Side-chain edits in a nanobody modelled against a bacterial MarR-family regulator

The starting design is a 122-residue nanobody (VHH) that sits on a largely helical surface of its target, a bacterial DNA-binding transcriptional regulator of the MarR family. Nothing here is measured in a laboratory: both the structures and the effect of each edit are computed.

Target sequence: MTVVLYSTILYSMEVEEIKTYGGFLISQIKQLQGRAFEKMLKESGIDAFNGAQGRILYVLWERESLTISEIGHLTSLAKTTLTGMLDRMEESGLVERTADKKNRRQVIISITDKARRYKEEYDSVSERMNELFYKGFKKEEVDVFEDMLRHIIGNLEE

Starting binder sequence: QVQLVESGGGLVQAGGSLRLSCAASGLTPLVRAMGWFRQAPGKEREFVAAISWNGKTNYADSVKGRFTISRDNSKNTQYLQMNSLKPEDTAVYYCAAAWYYRFSSVDEVDYWGQGTQVTVSS

A model of the two together, with the target as the first chain:
């Protein structure tokens, strides 16, 4: 009786709902960071793509061609959203589609020379964004924060 | 650019222990998992252990119960604690990183370290 009651109380204290705001805060950060980044892109004279399209280009700058499935994995974008974005990027001359020679059911997305030329300017804007984003943090704090974010991403991808 | 630098290799007697470290720099948000492979002379590089960003681990059958992979809280460093070492554990050990959540084969690795020699004497 006493042991069971004590365990129930301890379990209730351990699993008592802890109000957390991480999801809401991440949503606010995404909106605020997105607006600031769009402004910085415009200030740098980049009108060829918006911040969301820049995320896709970031992945393609790391590896010049990828399947739509691979891009979806790397960006965490739903296939329908990604397909619509890629259509617009192709119309703007940023990417090209070709059939995968190994698997004709898959489409290869490749970066164009036009998009490739924006990499240095994009990196400069990204660095400026990071200076604002992490203003007032020490390197050790940034490292811990990003490790925690990667952990959460891993939980959500499982 | 992603750089993976191994350390902690060396000579150890059978039954002994060794701890390998892999310091990573330039990790992009694209990396989802890190781990270890090994290659003995005349053999193919084989999977040893992996850890994903959410802390999930997987091990080759030959090392289960003897080896433990972990990540440091101070970050960008992973460790392979190798206990109860056997002469057949002698190999060059490679740090690996991948874009995919888990990996267990060479084809799934996106970045490699330069390797560190582990020699287990009988």
């Amino acid at each position: 009786m006493t042991v069971v009651l004590y365990s129930t109380i301890l379990y209730s204290m351990e699993v008592e709902e802890i109000k957390t705001y991480g999801g809401f805060l991440i949503s606010q950060i995404k909106q605020l960071q997105g607006r600031a980044f769009e402004k910085m892109l415009k200030e740098s004279g980049i009108d060829a793509f918006n911040g969301a399209q820049g995320r896709i280009l970031y992945v393609l700058w790391e590896r010049e061609s990828l399947t739509i499935s691979e891009i979806g994995h790397l960006t965490s974008l739903a296939k329908t959203t990604l397909t619509g974005m890629l259509d617009r990027m192709e119309e703007s001359g940023l990417v090209e589609r070709t059939a995968d020679k190994k698997n004709r059911r898959q489409v290869i997305i490749s970066i164009t020379d036009k998009a490739r030329r924006y990499k240095e300017e994009y990196d400069s804007v990204s660095e400026r964004m990071n200076e604002l984003f992490y203003k007032g943090f020490k390197k050790e704090e940034v490292d811990v924060f990003e490790d925690m974010l990667r952990h959460i991403i891993g939980n959500l991808e499982e | 650019q992603v750089q993976l630098v191994e350390s902690g290799g060396g000579l150890v007697q059978a039954g002994g222990s060794l701890r390998l470290s892999c310091a990573a720099s330039g990790l992009t948000p694209l990396v989802r998992a890190m781990g270890w492979f090994r290659q003995a002379p005349g053999k193919e590089r084989e999977f040893v252990a992996a850890i994903s960003w959410n802390g999930k681990t997987n091990y080759a059958d030959s090392v289960k119960g003897r080896f433990t992979i972990s990540r440091d809280n101070s970050k960008n460093t992973q460790y392979l604690q190798m206990n109860s070492l056997k002469p057949e554990d002698t190999a060059v050990y490679y740090c690996a990183a991948a874009w995919y959540y888990r990996f267990s084969s060479v084809d799934e690795v996106d970045y490699w370290g330069q390797g560190t020699q582990v020699t287990v004497s009988s």

Numbering runs sequentially along each chain, without an antibody scheme. In the binder's CDR1, Pro29 and Leu30 rest on a target patch formed by Tyr58, Val59 and Glu62, while Arg32 pairs with target Glu157. CDR2 lies along target Arg150, Gly154 and Glu158, and framework Arg71 pairs with target Asp147. CDR3 reaches target Arg63, His73 and Leu74 as well as Gly154 and Glu158. Each step edits the template, meaning the best design so far.

1. L27Y replaces a CDR1 leucine whose backbone hydrogen-bonds to target Arg150. Predicted affinity is essentially unchanged, and the template stays as it is. Tyr27 finds no lasting contact, while binder Trp53 gains packing on target Ile153 and binder Tyr101 leaves target Gly154. The side chain at position 27 appears to contribute little.

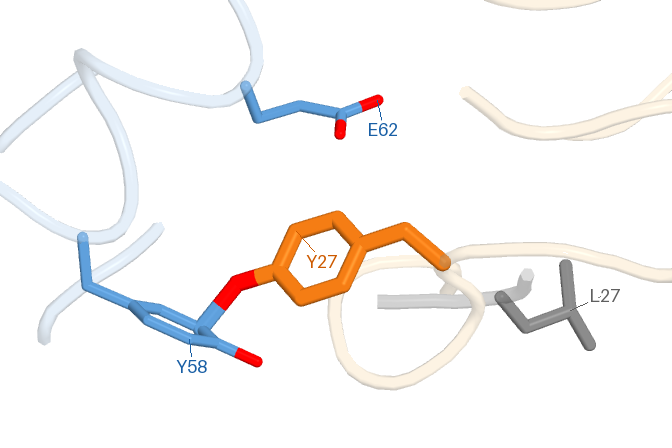
L27Y near target Tyr58 and Glu62, with the old binder laid onto the new pose, the old side chain in gray, the new one in orange and target residues in blue. Only one of the repeated predictions is pictured each time, with dashes for its possible hydrogen bonds; only those that persist from model to model count as bonds in the text.

2. R32G removes the CDR1 side chain that lies against target Glu157 and forms a salt bridge with it. The variant underperforms the template in silico. It cannot be placed reliably on the target, so its contacts are unknown, but loss of the charge pair is a likely cause.

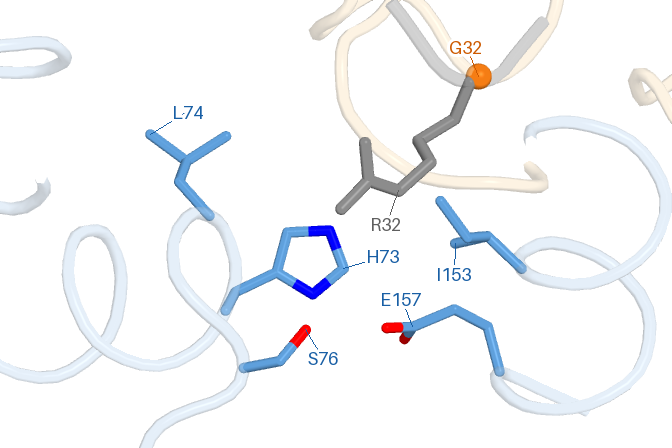
R32G with target His73, Leu74, Ser76, Ile153 and Glu157.

3. N54D alters a CDR2 asparagine that rests on target Gly154 and hydrogen-bonds to Glu158. Predicted affinity is lower, and the binding geometry is uncertain. Aspartate is similar in size but lacks the amide's hydrogen-bond donor, and its charge may be repelled by target Glu158.

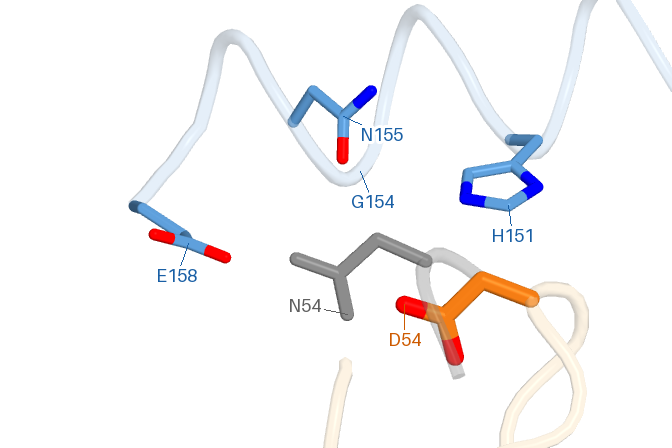
N54D with target His151, Gly154, Asn155 and Glu158.

4. W53Y exchanges the CDR2 tryptophan lying against target Arg150 for tyrosine. This design outperforms the template in silico and takes its place. Tyr53 lies against the same arginine, a common partner for aromatic rings. The smaller ring may fit more easily, though the contacts alone do not explain the gain.

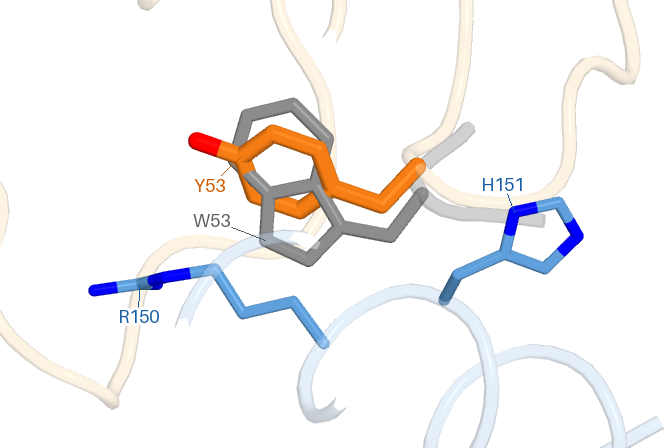
W53Y with target Arg150 and His151.

5. N54K replaces binder Asn54, which in this template touches target Gly154 and hydrogen-bonds to its backbone and to Glu158. Predicted affinity is far lower, and Asn54 stays. No dependable pose emerges. Since both a negative and a positive residue do worse here, the site probably favors a compact, neutral amide.

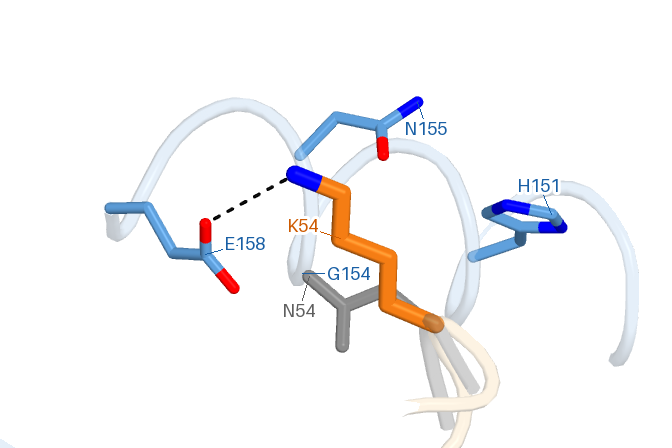
N54K with target His151, Gly154, Asn155 and Glu158.

6. R32Y puts a ring in place of the binder arginine that pairs with target Glu157. In silico, the variant underperforms by a wide margin, and its placement is unresolved. Neither glycine nor tyrosine stands in for arginine, which suggests that bulk cannot replace the positive charge.

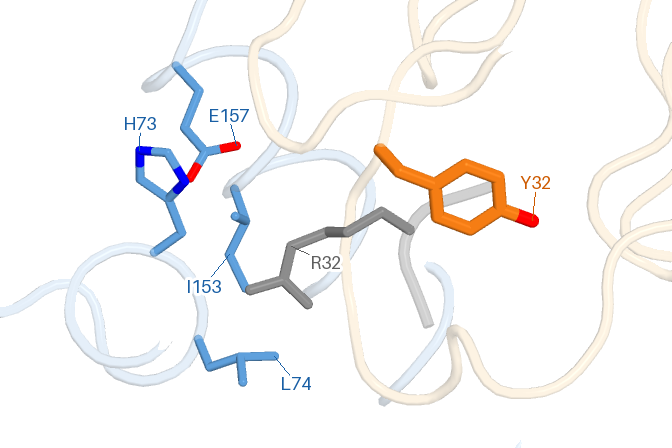
R32Y with target His73, Leu74, Ile153 and Glu157.

7. Y53R changes the binder tyrosine resting on target Arg150. Predicted affinity is much lower, so Tyr53 is kept. There is no trustworthy pose to inspect, but the edit plausibly trades aromatic packing for repulsion between two arginines.

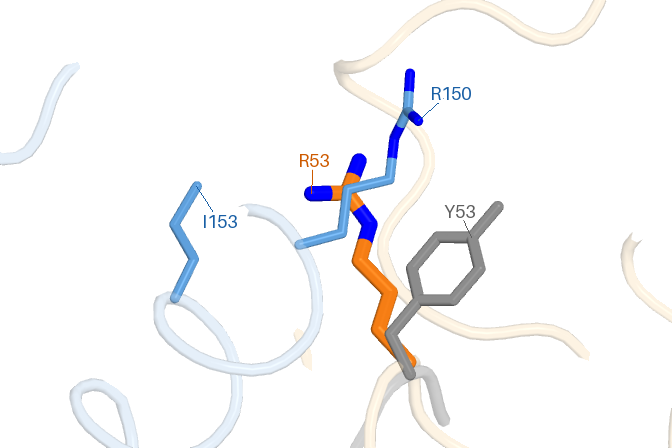
Y53R with target Arg150 and Ile153.

8. Y101Q replaces a CDR3 tyrosine that now contacts target Gly154 and Glu157 and hydrogen-bonds to the latter. The variant strongly outperforms in silico, and the template becomes W53Y+Y101Q. Gln101 keeps the hydrogen bond to Glu157 without the ring's packing. A slimmer, flexible donor may satisfy the glutamate with less crowding against the helix.

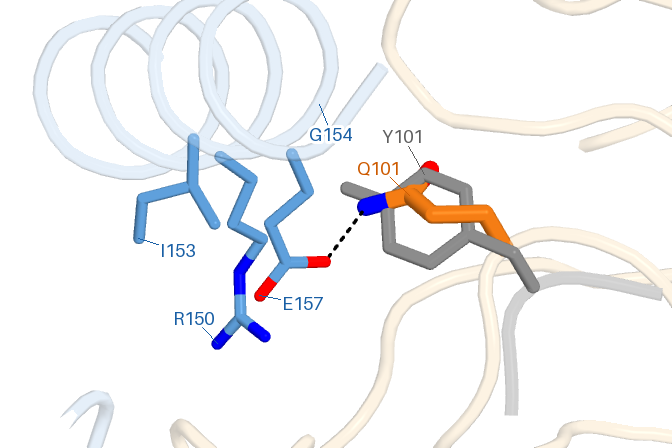
Y101Q with target Arg150, Ile153, Gly154 and Glu157.

9. Y53R is now applied to the template carrying Gln101, where Tyr53 still leans on target Arg150. Again predicted affinity is far lower and the pose is uncertain. The repeat suggests that the preference for a ring at position 53 holds with either residue at binder position 101.

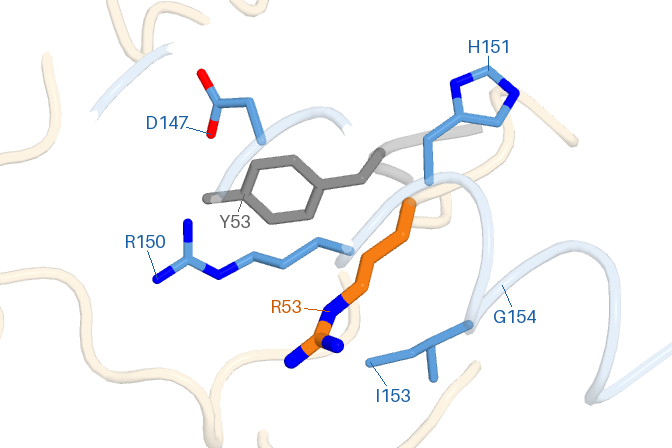
Y53R with target Asp147, Arg150, His151, Ile153 and Gly154.

10. R102K swaps a CDR3 arginine that has no persistent contact with the target. The variant performs on a par with the template in silico and is not carried forward. Lys102 also finds no steady partner, as expected for a position outside the interface.

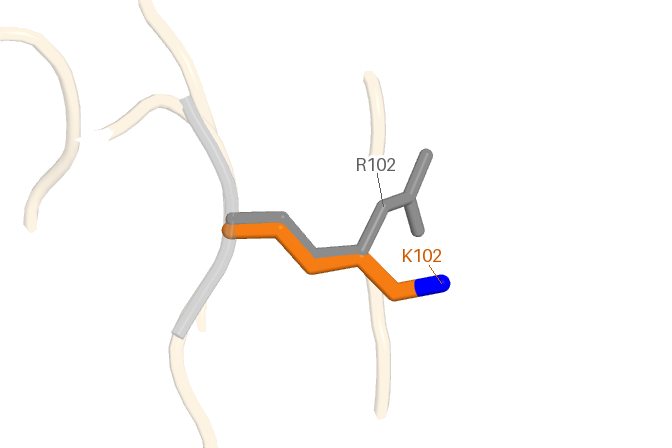
R102K, with no target residue close enough to be drawn.

11. Y100F removes the hydroxyl from the CDR3 tyrosine lying against target His73. Predicted affinity is lower. Phe100 still meets His73 and binder Gln101 gains contact with target Gly154, but binder Trp99 loses its backbone hydrogen bond to His73, and binder Leu30 leaves target Leu74. The hydroxyl may help position the loop, although it has no evident target partner.

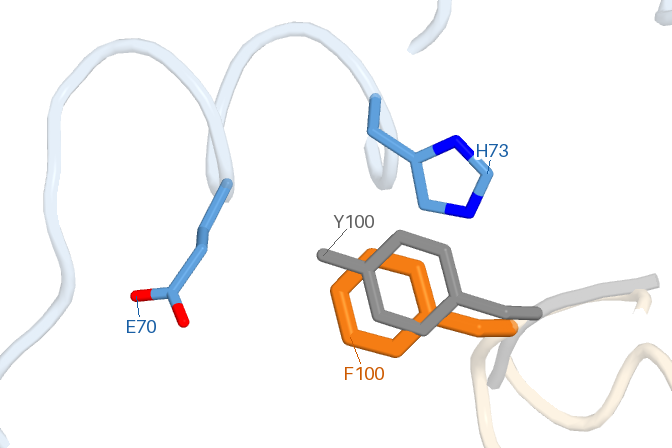
Y100F with target Glu70 and His73.

12. Y100T substitutes a short, branched side chain for the same ring on target His73. The design underperforms in silico, and Tyr100 remains. Thr100 makes no stable contact and the Trp99 backbone bond is again lost, although binder Tyr53 now touches target Asp147. A hydroxyl without the ring's reach seems insufficient.

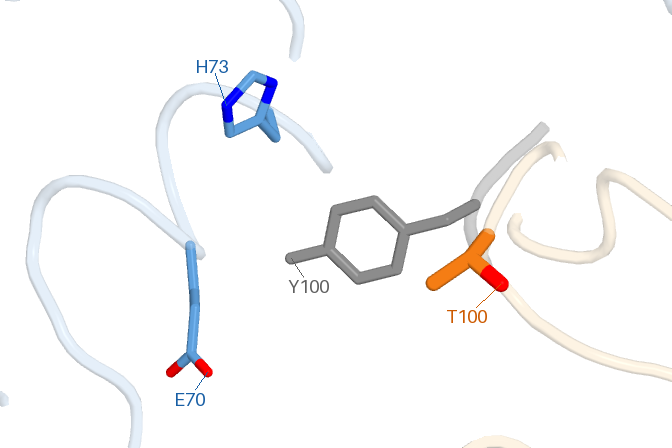
Y100T with target Glu70 and His73.

13. L30K replaces a CDR1 leucine that, in this template, sits against target Glu62 and Leu74. Predicted affinity is higher, and the edit joins the template. Lys30 lies along target Val59 and Leu74 and forms a salt bridge with Glu62. Binder Arg32 gains a hydrogen bond to the target His73 backbone and binder Tyr111 meets Glu62, while binder Asp110 loses its salt bridge to target Arg63. Lysine probably suits this mixed patch because its carbon chain covers the nonpolar residues while its tip pairs with the acid.

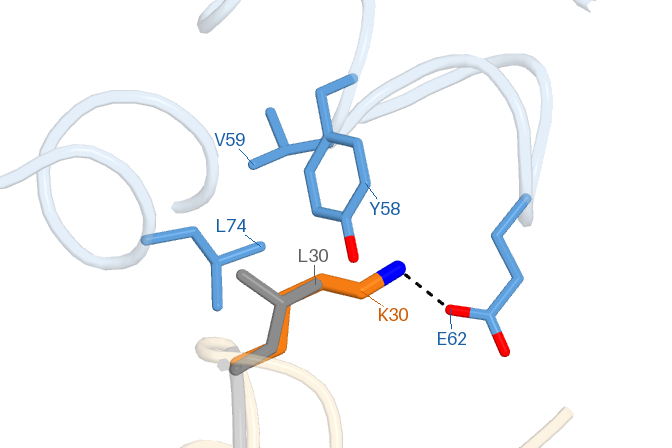
L30K with target Tyr58, Val59, Glu62 and Leu74.

14. Y100S puts serine where binder Tyr100 contacts target His73. The variant underperforms heavily in silico. Ser100 holds no contact, and binder Arg32 loses its bond to the His73 backbone, though binder Asp110 regains its salt bridge to target Arg63. Taken with phenylalanine and threonine, this suggests that both ring and hydroxyl matter.

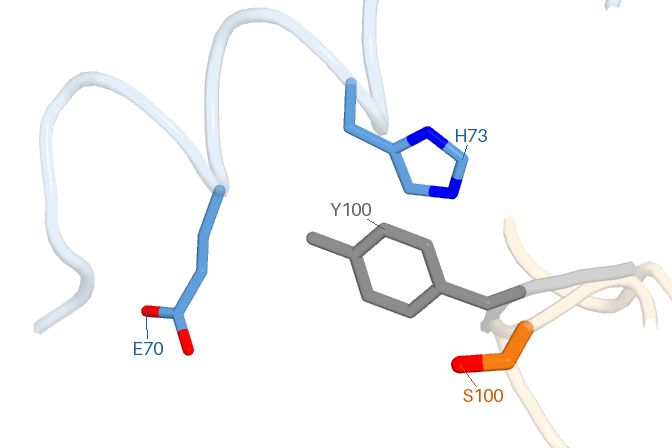
Y100S with target Glu70 and His73.

15. N54R replaces binder Asn54, which now rests on target His151 and Gly154 and hydrogen-bonds to Asn155. Predicted affinity is far lower, and the template stands. Arg54 loses His151, keeps Gly154 and Asn155, and adds a salt bridge to target Glu158. Binder Tyr53 also reaches target Asp147, and binder Asp110 pairs with target Arg63. These contacts do not explain so large a drop, but the result fits a site that tolerates charged replacements poorly.

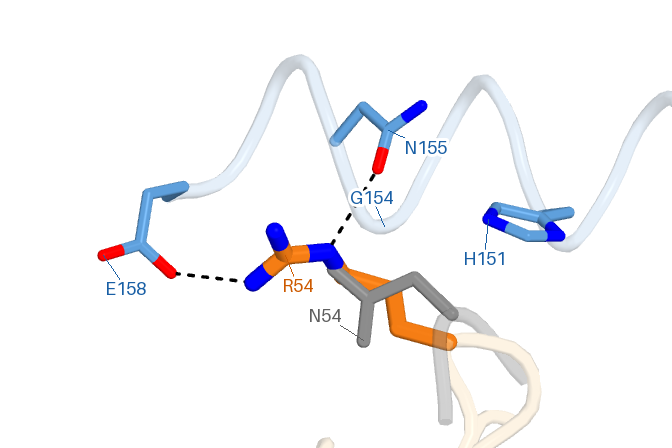
N54R with target His151, Gly154, Asn155 and Glu158.

The best design overall is L30K+W53Y+Y101Q. Its predicted affinity is far higher than that of the starting design, and its interface is modelled with confidence.

Final binder sequence: QVQLVESGGGLVQAGGSLRLSCAASGLTPKVRAMGWFRQAPGKEREFVAAISYNGKTNYADSVKGRFTISRDNSKNTQYLQMNSLKPEDTAVYYCAAAWYQRFSSVDEVDYWGQGTQVTVSS

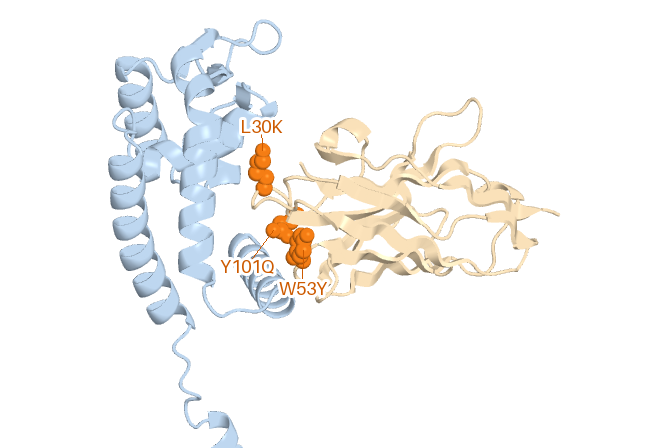
The whole final complex, with the target in pale blue, the binder in pale orange and the side chains of L30K+W53Y+Y101Q as orange spheres.

For this target, the predictions favor a binder that engages two neighboring surfaces. On the surface spanning target Tyr58 to Leu74, they favor a long, positively charged side chain at binder position 30, as Lys30 provides for Val59, Glu62 and Leu74, and a tyrosine at position 100 against His73. Along the target helix from Asp147 to Glu157, they favor binder Tyr53 on Arg150, a small neutral Asn54 beside Gly154 and Asn155, and both Arg32 and the slim donor Gln101 at Glu157. Binder Pro29, Arg71, Trp99 and Tyr111 also contribute contacts, but no edit tests them, and the edits at positions 27 and 102 make little difference.

The predictions disfavor replacing binder Arg32 with an uncharged residue, setting an arginine at position 53 against target Arg150, placing either charge at position 54, and trimming Tyr100. An added salt bridge is no guarantee of higher predicted affinity: it accompanies a gain at position 30 and a large loss at position 54.